User: How does a nanobody grip a site that mixes charged helices, nonpolar side chains and exposed strand backbone? The target is a bacterial DUF488 domain-containing protein.

Target: MAQHVHIKRAYEQADDADGYRVLIDRLWPRGVSKEDLPYDEWSKDLAPSPALRKWFGHKAENWAHFRDSYESELRTPEQKDRMRTLIKAAGGQKITLVYGAKDPDHNHALILAAELNRLY

Starting nanobody: EVQLVESGGGLVQAGGSLRLSCAASGFTVGSSPMYWYRQAPGKEREWVAAIDTDGGTGYADSVKGRFTISRDNSKNTVYLQMNSLKPEDTAVYYCNVIILLRGGYVDEYWGQGTQVTVSS

Predicted structure:
Amino acid sequence: MAQHVHIKRAYEQADDADGYRVLIDRLWPRGVSKEDLPYDEWSKDLAPSPALRKWFGHKAENWAHFRDSYESELRTPEQKDRMRTLIKAAGGQKITLVYGAKDPDHNHALILAAELNRLY
Amino acid sequence: EVQLVESGGGLVQAGGSLRLSCAASGFTVGSSPMYWYRQAPGKEREWVAAIDTDGGTGYADSVKGRFTISRDNSKNTVYLQMNSLKPEDTAVYYCNVIILLRGGYVDEYWGQGTQVTVSS
């Protein structure tokens, strides 16, 4: 299957090969200037809900349930429409989801990337 | 090449037990969270259980107390011990992983599934 979606931390240097860059945090990542974080789209509404983010707290013990909860949020008709609109806006480019979280194994970008890949 | 191969399904009477296995190749079990999902006829695929990289586990409410996820890193295998089985547990059971690959690519893998049928 074609893999269209890629993730990158906000603190890593942007690269022309990133394609369509989408910031997926609800809040601006701390400690990075606007000049150092170029993006094509800031999709706050695709981030986990504030309640889910607070509950998760980036704690590894909560991750087992987090994926199920976030997937449920993303599978509503409204969120599916947002994801399809994002894919259309990318215009066939690779999508790079930009995120601030430190933990590469326990972050919402992995789940959103998998959901977007399922829509192609 | 990443592959996930489920086994251990079958026909069992209500109240019985089965142990499912998910043999992984192409990556190391324990390096990513691993998941069990199931899909009954005419229903959406649903999350059943997960085991995180540090061994933390989570379960859907419908199976909590009856099912146990575990892993054996030496056999590169994840297990689902299913006790007190009910007809409602009848489904195809799938093993799943989301892997962050080199270069930031996000990939998702599913096994082909193993059928569990619980008769009354």

Advisor: It has to replace water's hydrogen bonds while covering nonpolar surface. Binder Tyr35, Tyr37, Asn96 and Ile98 surround target Arg67, while the CDR3 loop lies against the target strand carrying Ile7. Numbering is sequential along each chain. All structures and outcomes here are predicted rather than measured.

User: What does Leu100→Lys/Tyr105→Leu/Glu108→Ala do in CDR3?

Advisor: It is predicted to strengthen binding, and all three changes carry forward. Lys100 keeps target Ile7 but leaves target Leu110, which binder Ile98 picks up. Position 105 moves from target Gln3 and Lys94 to His4 and His6. Ala108 gives up salt bridges to target Arg67 and Arg118, so these appear dispensable.

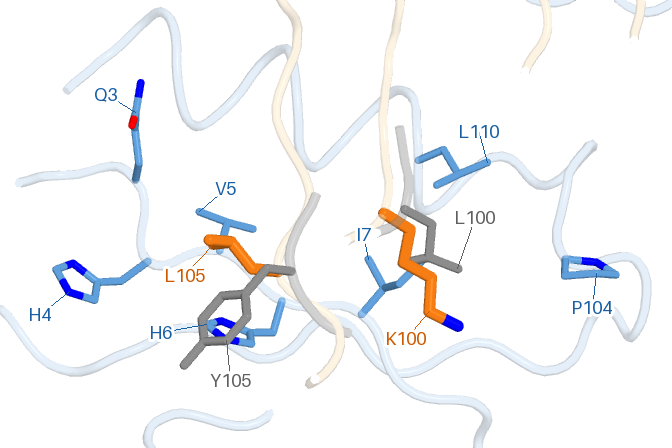
Tyr105→Leu and Leu100→Lys, old side chains gray and new orange, with target residues including His6 and Ile7 in blue. These views use one predicted model apiece and draw its polar contacts as dashes; only those that persist from model to model count as bonds in the text.

User: And Pro33→Ile/Asp52→Leu/Leu101→Phe?

Advisor: Computed binding drops sharply against the best design so far, and no reliable pose emerges. In CDR2, leucine cannot replace Asp52's hydrogen bond to target His106, a plausible cause, since Pro33 and Leu101 offer little contact to lose.

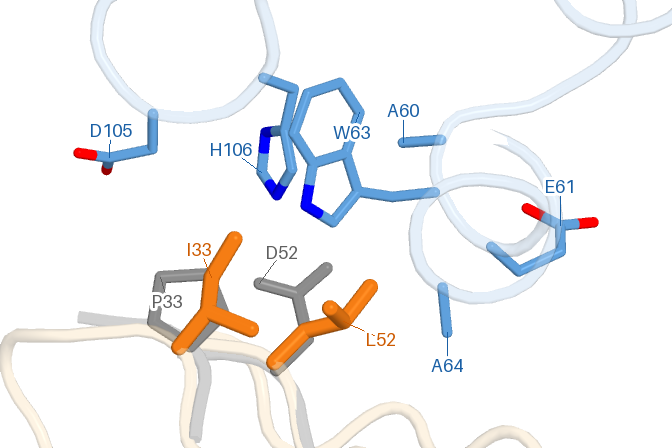
Asp52→Leu and Pro33→Ile, overlaid on the earlier pose, near target Trp63 and His106.

User: What about Gly103→Ser/Asp107→Leu?

Advisor: This variant outperforms in silico and becomes the best design so far. Position 103 still only grazes target His6. Position 107 trades a hydrogen bond to target Gln3 for packing against target Met1, whose nonpolar side chain may suit leucine.

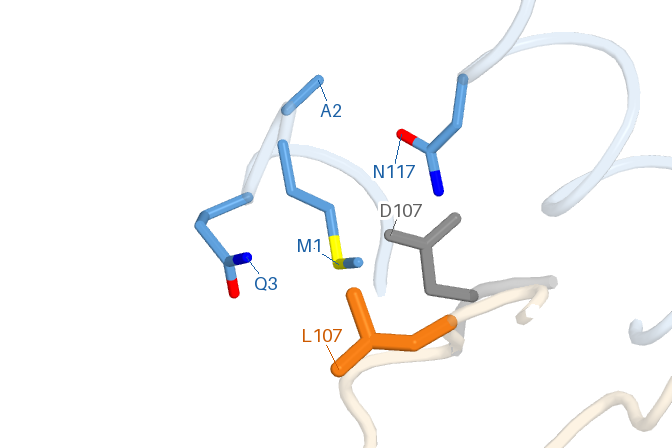
Asp107→Leu beside target Met1 and Gln3.

User: How does Tyr35→Trp/Asn96→Ser/Ser103→Leu fare?

Advisor: It is predicted to bind far more weakly, with no dependable placement. Tyr35 in CDR1 hydrogen-bonds to target Trp63, and Asn96 to target Arg67. A larger ring and a shorter serine may miss both partners.

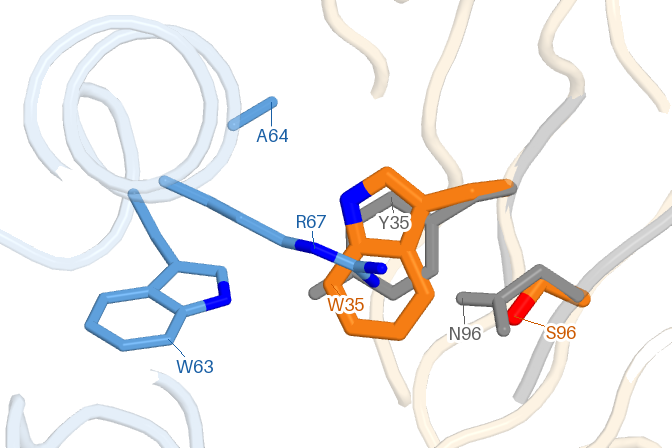
Tyr35→Trp and Asn96→Ser on the earlier pose, near target Trp63 and Arg67.

User: Pro33→Ile/Lys100→Leu/Ala108→Val?

Advisor: That is computed to be strongly unfavorable. Val108 gains packing against target Ala114 and Asn117, but the nanobody shifts. Binder Tyr35 and Tyr37 lose their hydrogen bonds to target Trp63 and Arg67, and new ones to target Glu71 and Arg75 apparently fail to compensate.

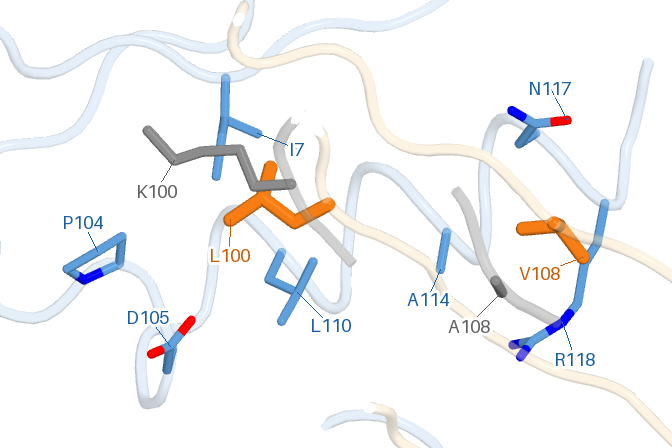
Lys100→Leu and Ala108→Val with target Ile7, Ala114 and Asn117.

User: What happens with Tyr35→Phe/Leu105→Ile/Tyr109→Phe?

Advisor: Computed binding goes down steeply, leaving the pose uncertain. Phe35 keeps the ring but lacks the hydroxyl for bonding to target Trp63. That may matter, though Leu105's packing against target Gln3 and His6, and Tyr109's against target Met1, could also suffer.

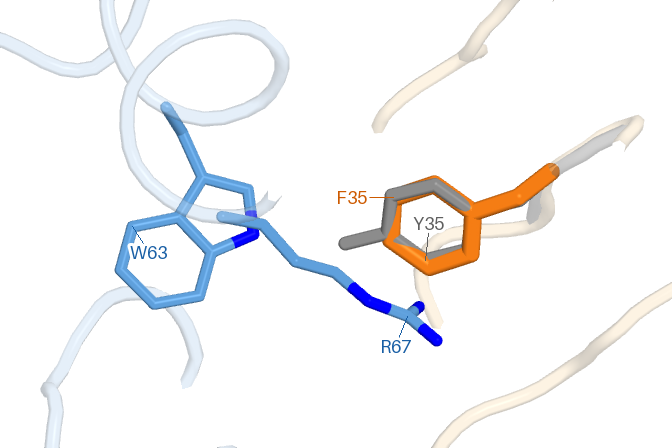
Tyr35→Phe on the earlier pose, beside target Trp63 and Arg67.

User: And Lys100→Ser/Gly104→Ser/Leu105→Ser?

Advisor: It underperforms badly in silico and finds no settled position. Lys100 and Leu105 rest on the target strand, where Gly104 forms a backbone hydrogen bond with target Ile7. Serines probably remove packing at 100 and 105 while crowding 104.

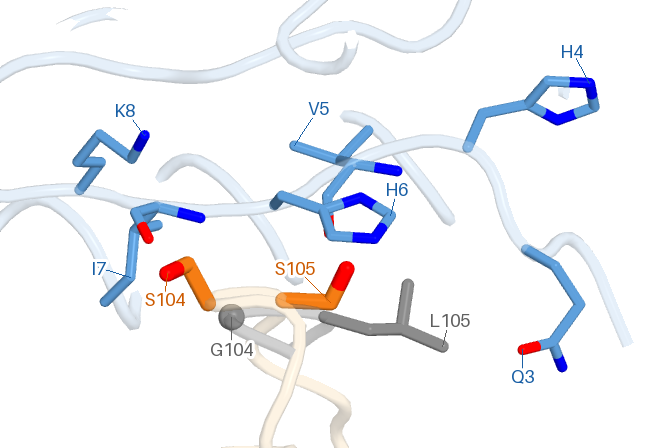
Leu105→Ser and Gly104→Ser on the earlier pose, along target His6 and Ile7.

User: What of Tyr59→Gln/Ile98→Tyr?

Advisor: The pair is predicted to weaken binding greatly, with no trustworthy pose. Tyr59 bonds to target His65 through backbone, which glutamine could retain. Suspicion therefore falls on position 98, where tyrosine may be too bulky against target Arg67 and Leu110.

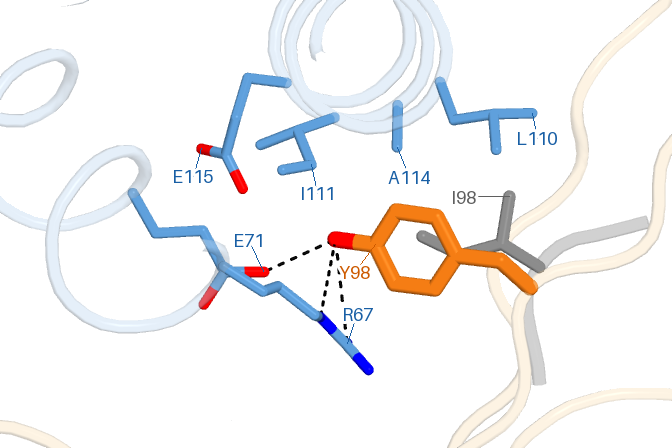
Ile98→Tyr among target Arg67, Glu71 and Leu110.

User: Tyr35→Glu/Gly104→Ser/Leu107→Phe?

Advisor: Much weaker binding is predicted, and the complex is poorly defined. Glutamate removes the ring lying against target Arg67, and Ser104 may disturb backbone pairing with target Ile7. Phe107's effect near target Met1 cannot be separated out.

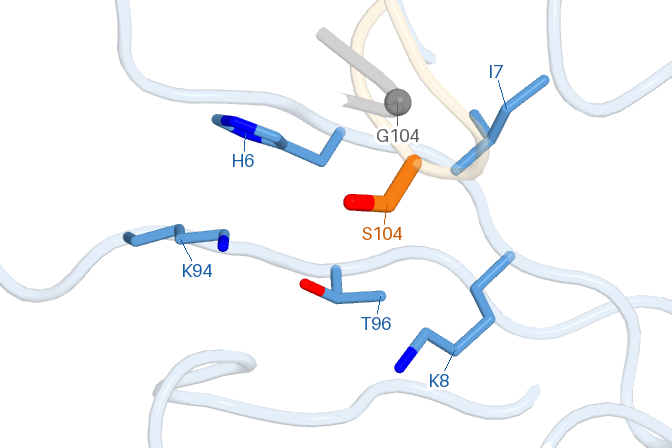
Gly104→Ser on the earlier pose, near target Ile7 and Lys8.

User: How about Pro33→Gly/Tyr35→Arg/Tyr109→Leu?

Advisor: This is computed to be highly unfavorable, without a clear binding mode. Arg35 would put positive charge beside target Arg67 and probably forfeit the bond to target Trp63. Gly33 may also loosen CDR1, while Leu109 removes the ring touching target Met1.

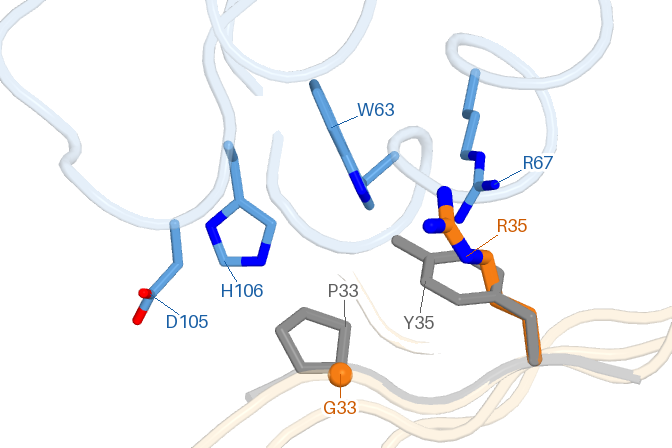
Tyr35→Arg and Pro33→Gly on the earlier pose, near target Arg67 and His106.

User: And Pro33→Ile/Gly56→Ser/Gly58→Ser?

Advisor: Computed binding goes up, making this the best design so far. Ile33 packs against target His106, which proline only brushes. In CDR2, Ser58 grazes target Glu61 and Ala64, and Ser56 has no lasting partner. Binder Asp52 and Ile98 lose packing with target His106 and Leu110, respectively. Ile33 may supply the gain, which would point to its companion changes in the earlier losses.

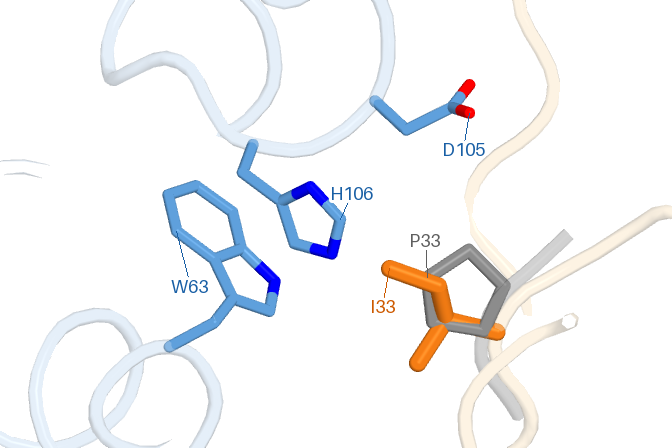
Pro33→Ile beside target Trp63, Asp105 and His106.

User: What does Lys100→Gly/Gly104→His/Val106→Trp do?

Advisor: It is predicted to weaken binding severely, and no convincing pose forms. Val106 nestles among target Ile7, Leu110 and Ala113, with backbone hydrogen bonds to target Val5 and Asn117. Tryptophan probably overfills that space, while the other changes disturb contacts with target Ile7.

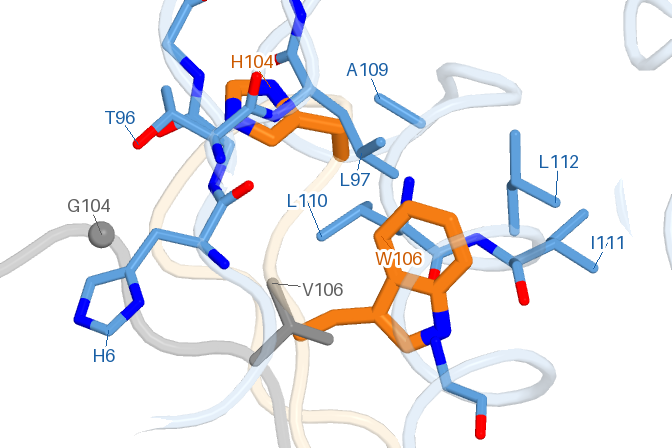
Val106→Trp and Gly104→His on the earlier pose, near target Ile7 and Leu110.

User: Ser56→Tyr/Ser103→Arg/Leu105→Ile?

Advisor: The variant underperforms by a wide margin in silico, its placement unresolved. Isoleucine branches nearer the backbone and may spoil Leu105's fit against target His6. Both serines make little or no contact, so the contacts explain this only partly.

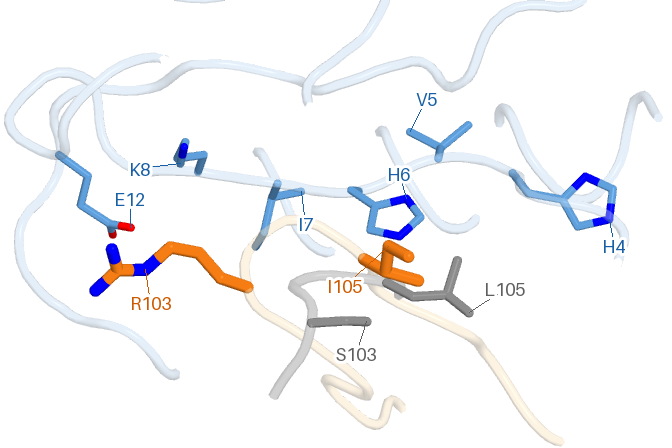
Leu105→Ile and Ser103→Arg on the earlier pose, near target His6 and Lys8.

User: How does Ser58→Glu/Tyr59→Pro/Val106→Leu compare?

Advisor: Computed binding falls a long way, with no reliable pose. Proline could disrupt position 59's backbone bond to target His65, Glu58 may repel target Glu61, and Leu106 may be too long for valine's niche.

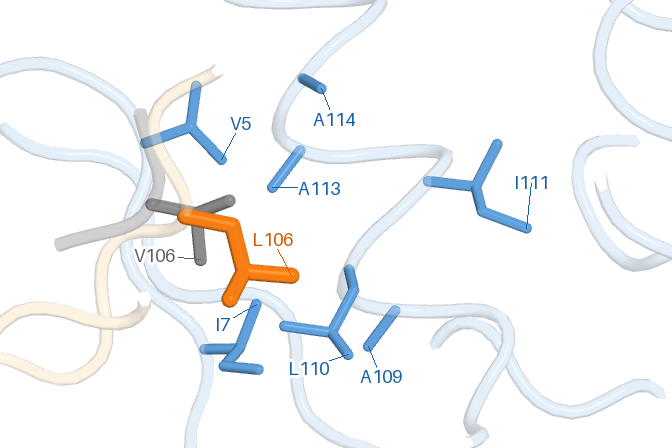
Val106→Leu on the earlier pose, among target Ile7, Leu110 and Ala113.

User: And Asp52→Leu/Ile98→Asp/Leu105→Tyr?

Advisor: These changes are computed to be very unfavorable, leaving the geometry in doubt. Leu52 cannot keep aspartate's hydrogen bond to target His106. Asp98 offers target Arg67 an opposite charge, but probably sacrifices nonpolar packing. Tyr105 restores the starting residue.

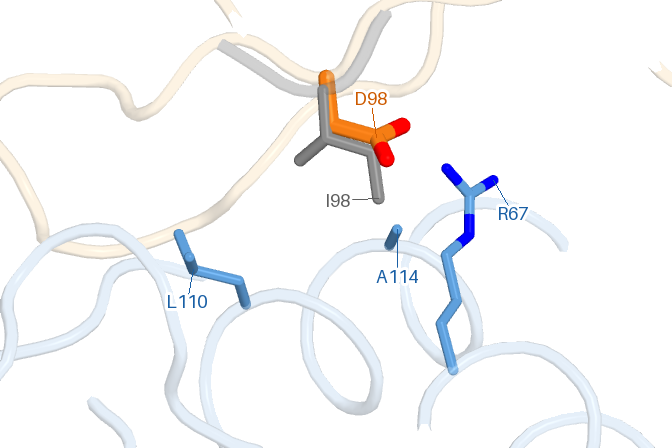
Ile98→Asp on the earlier pose, near target Arg67 and Leu110.

User: Tyr35→Ile/Ala50→Asp/Gly104→Ala?

Advisor: It is predicted to bind much more weakly and lacks a definite pose. Ile35 has no hydroxyl for target Trp63, Asp50 brings charge beside nonpolar target Ala64, and even a methyl at 104 may hinder pairing with target Ile7.

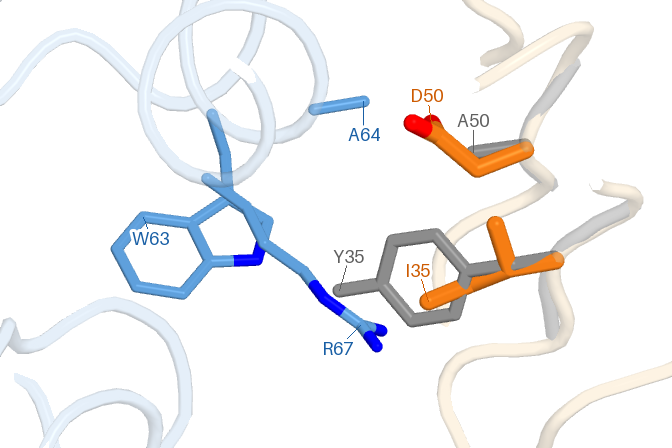
Tyr35→Ile and Ala50→Asp on the earlier pose, beside target Trp63 and Ala64.

User: What about Ser58→Phe/Val106→Tyr?

Advisor: Computed binding goes down markedly, with no credible placement. Tyrosine probably cannot fit valine's space by target Ile7 and Leu110, although Phe58 also adds bulk near target Glu61 and Ala64.

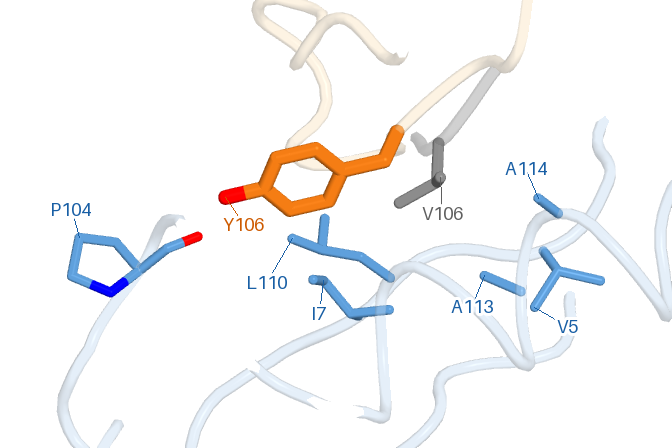
Val106→Tyr on the earlier pose, among target Ile7, Leu110 and Ala113.

User: And Ile33→Pro/Ser103→Gly/Leu105→Ile?

Advisor: It underperforms heavily in silico. Pro33 loses the packing against target His106, though Gly103 gains a backbone hydrogen bond to target His6 and Ile105 touches target Gln3 and His6. These contacts do not readily explain so large a loss.

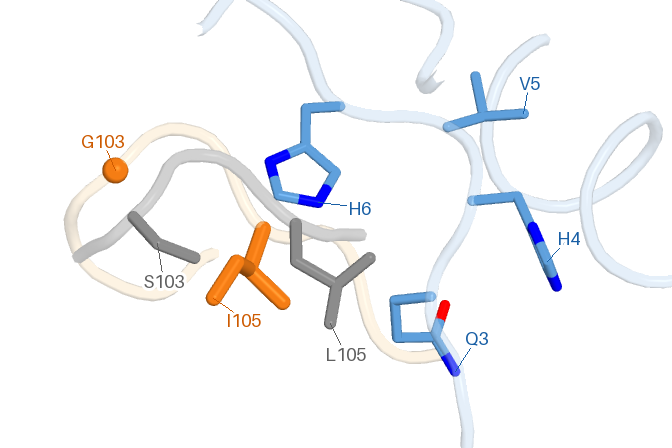
Leu105→Ile and Ser103→Gly beside target Gln3 and His6.

User: What happens with Thr28→Ser/Ile99→Leu/Arg102→Ser?

Advisor: Computed binding is essentially unchanged, and the changes are not kept. None of these positions holds a lasting target contact before or after, which probably explains the tolerance.

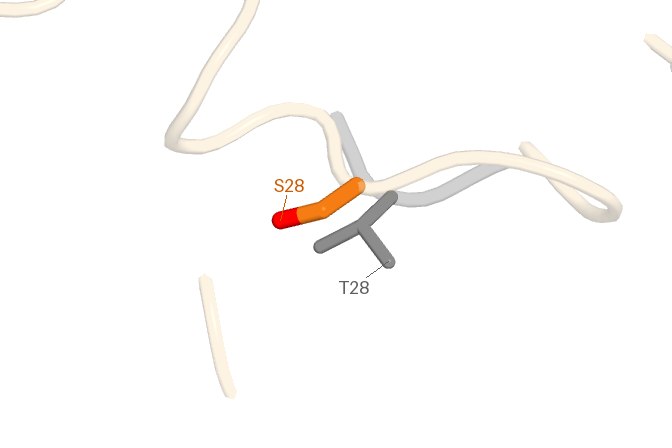
Thr28→Ser, with no target residue close enough to draw.

User: Which design comes out best overall?

Advisor: The one carrying Pro33→Ile/Gly56→Ser/Gly58→Ser/Leu100→Lys/Gly103→Ser/Tyr105→Leu/Asp107→Leu/Glu108→Ala. It is predicted to bind far more tightly than the start, with a confidently modelled interface.

Final nanobody: EVQLVESGGGLVQAGGSLRLSCAASGFTVGSSIMYWYRQAPGKEREWVAAIDTDGSTSYADSVKGRFTISRDNSKNTVYLQMNSLKPEDTAVYYCNVIIKLRSGLVLAYWGQGTQVTVSS

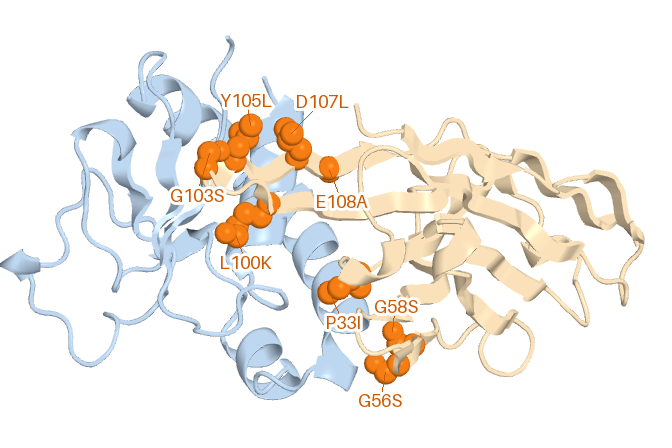
The final complex, target pale blue and binder pale orange, with side chains that differ from the start as orange spheres.

User: So what does this target want from a binder?

Advisor: The predictions favor a grip on both helices and strand, though every variant combines changes, so individual roles are inferred.

On the helices, they favor tyrosine at binder 35 and 37, offering rings against target Arg67 and hydrogen bonds to target Trp63, Arg67 and Glu71. Polar Asn96 and nonpolar Ile98 complete the binder's cluster, while framework Trp47 covers target Ala64, His65 and Asp68. Nearby, binder Ile33 supplies packing and Asp52 a hydrogen bond to target His106.

Along the strand, they favor glycine at 104 and compact valine at 106, pairing with the backbone of target Ile7 and Val5, supported by packing from binder Lys100 and Leu105.

They argue against replacing binder Tyr35, enlarging 104 or 106, or placing leucine at 52, tyrosine or aspartate at 98, or isoleucine at 105. The predicted gains come from adjusting the surrounding positions while leaving the central residues in place.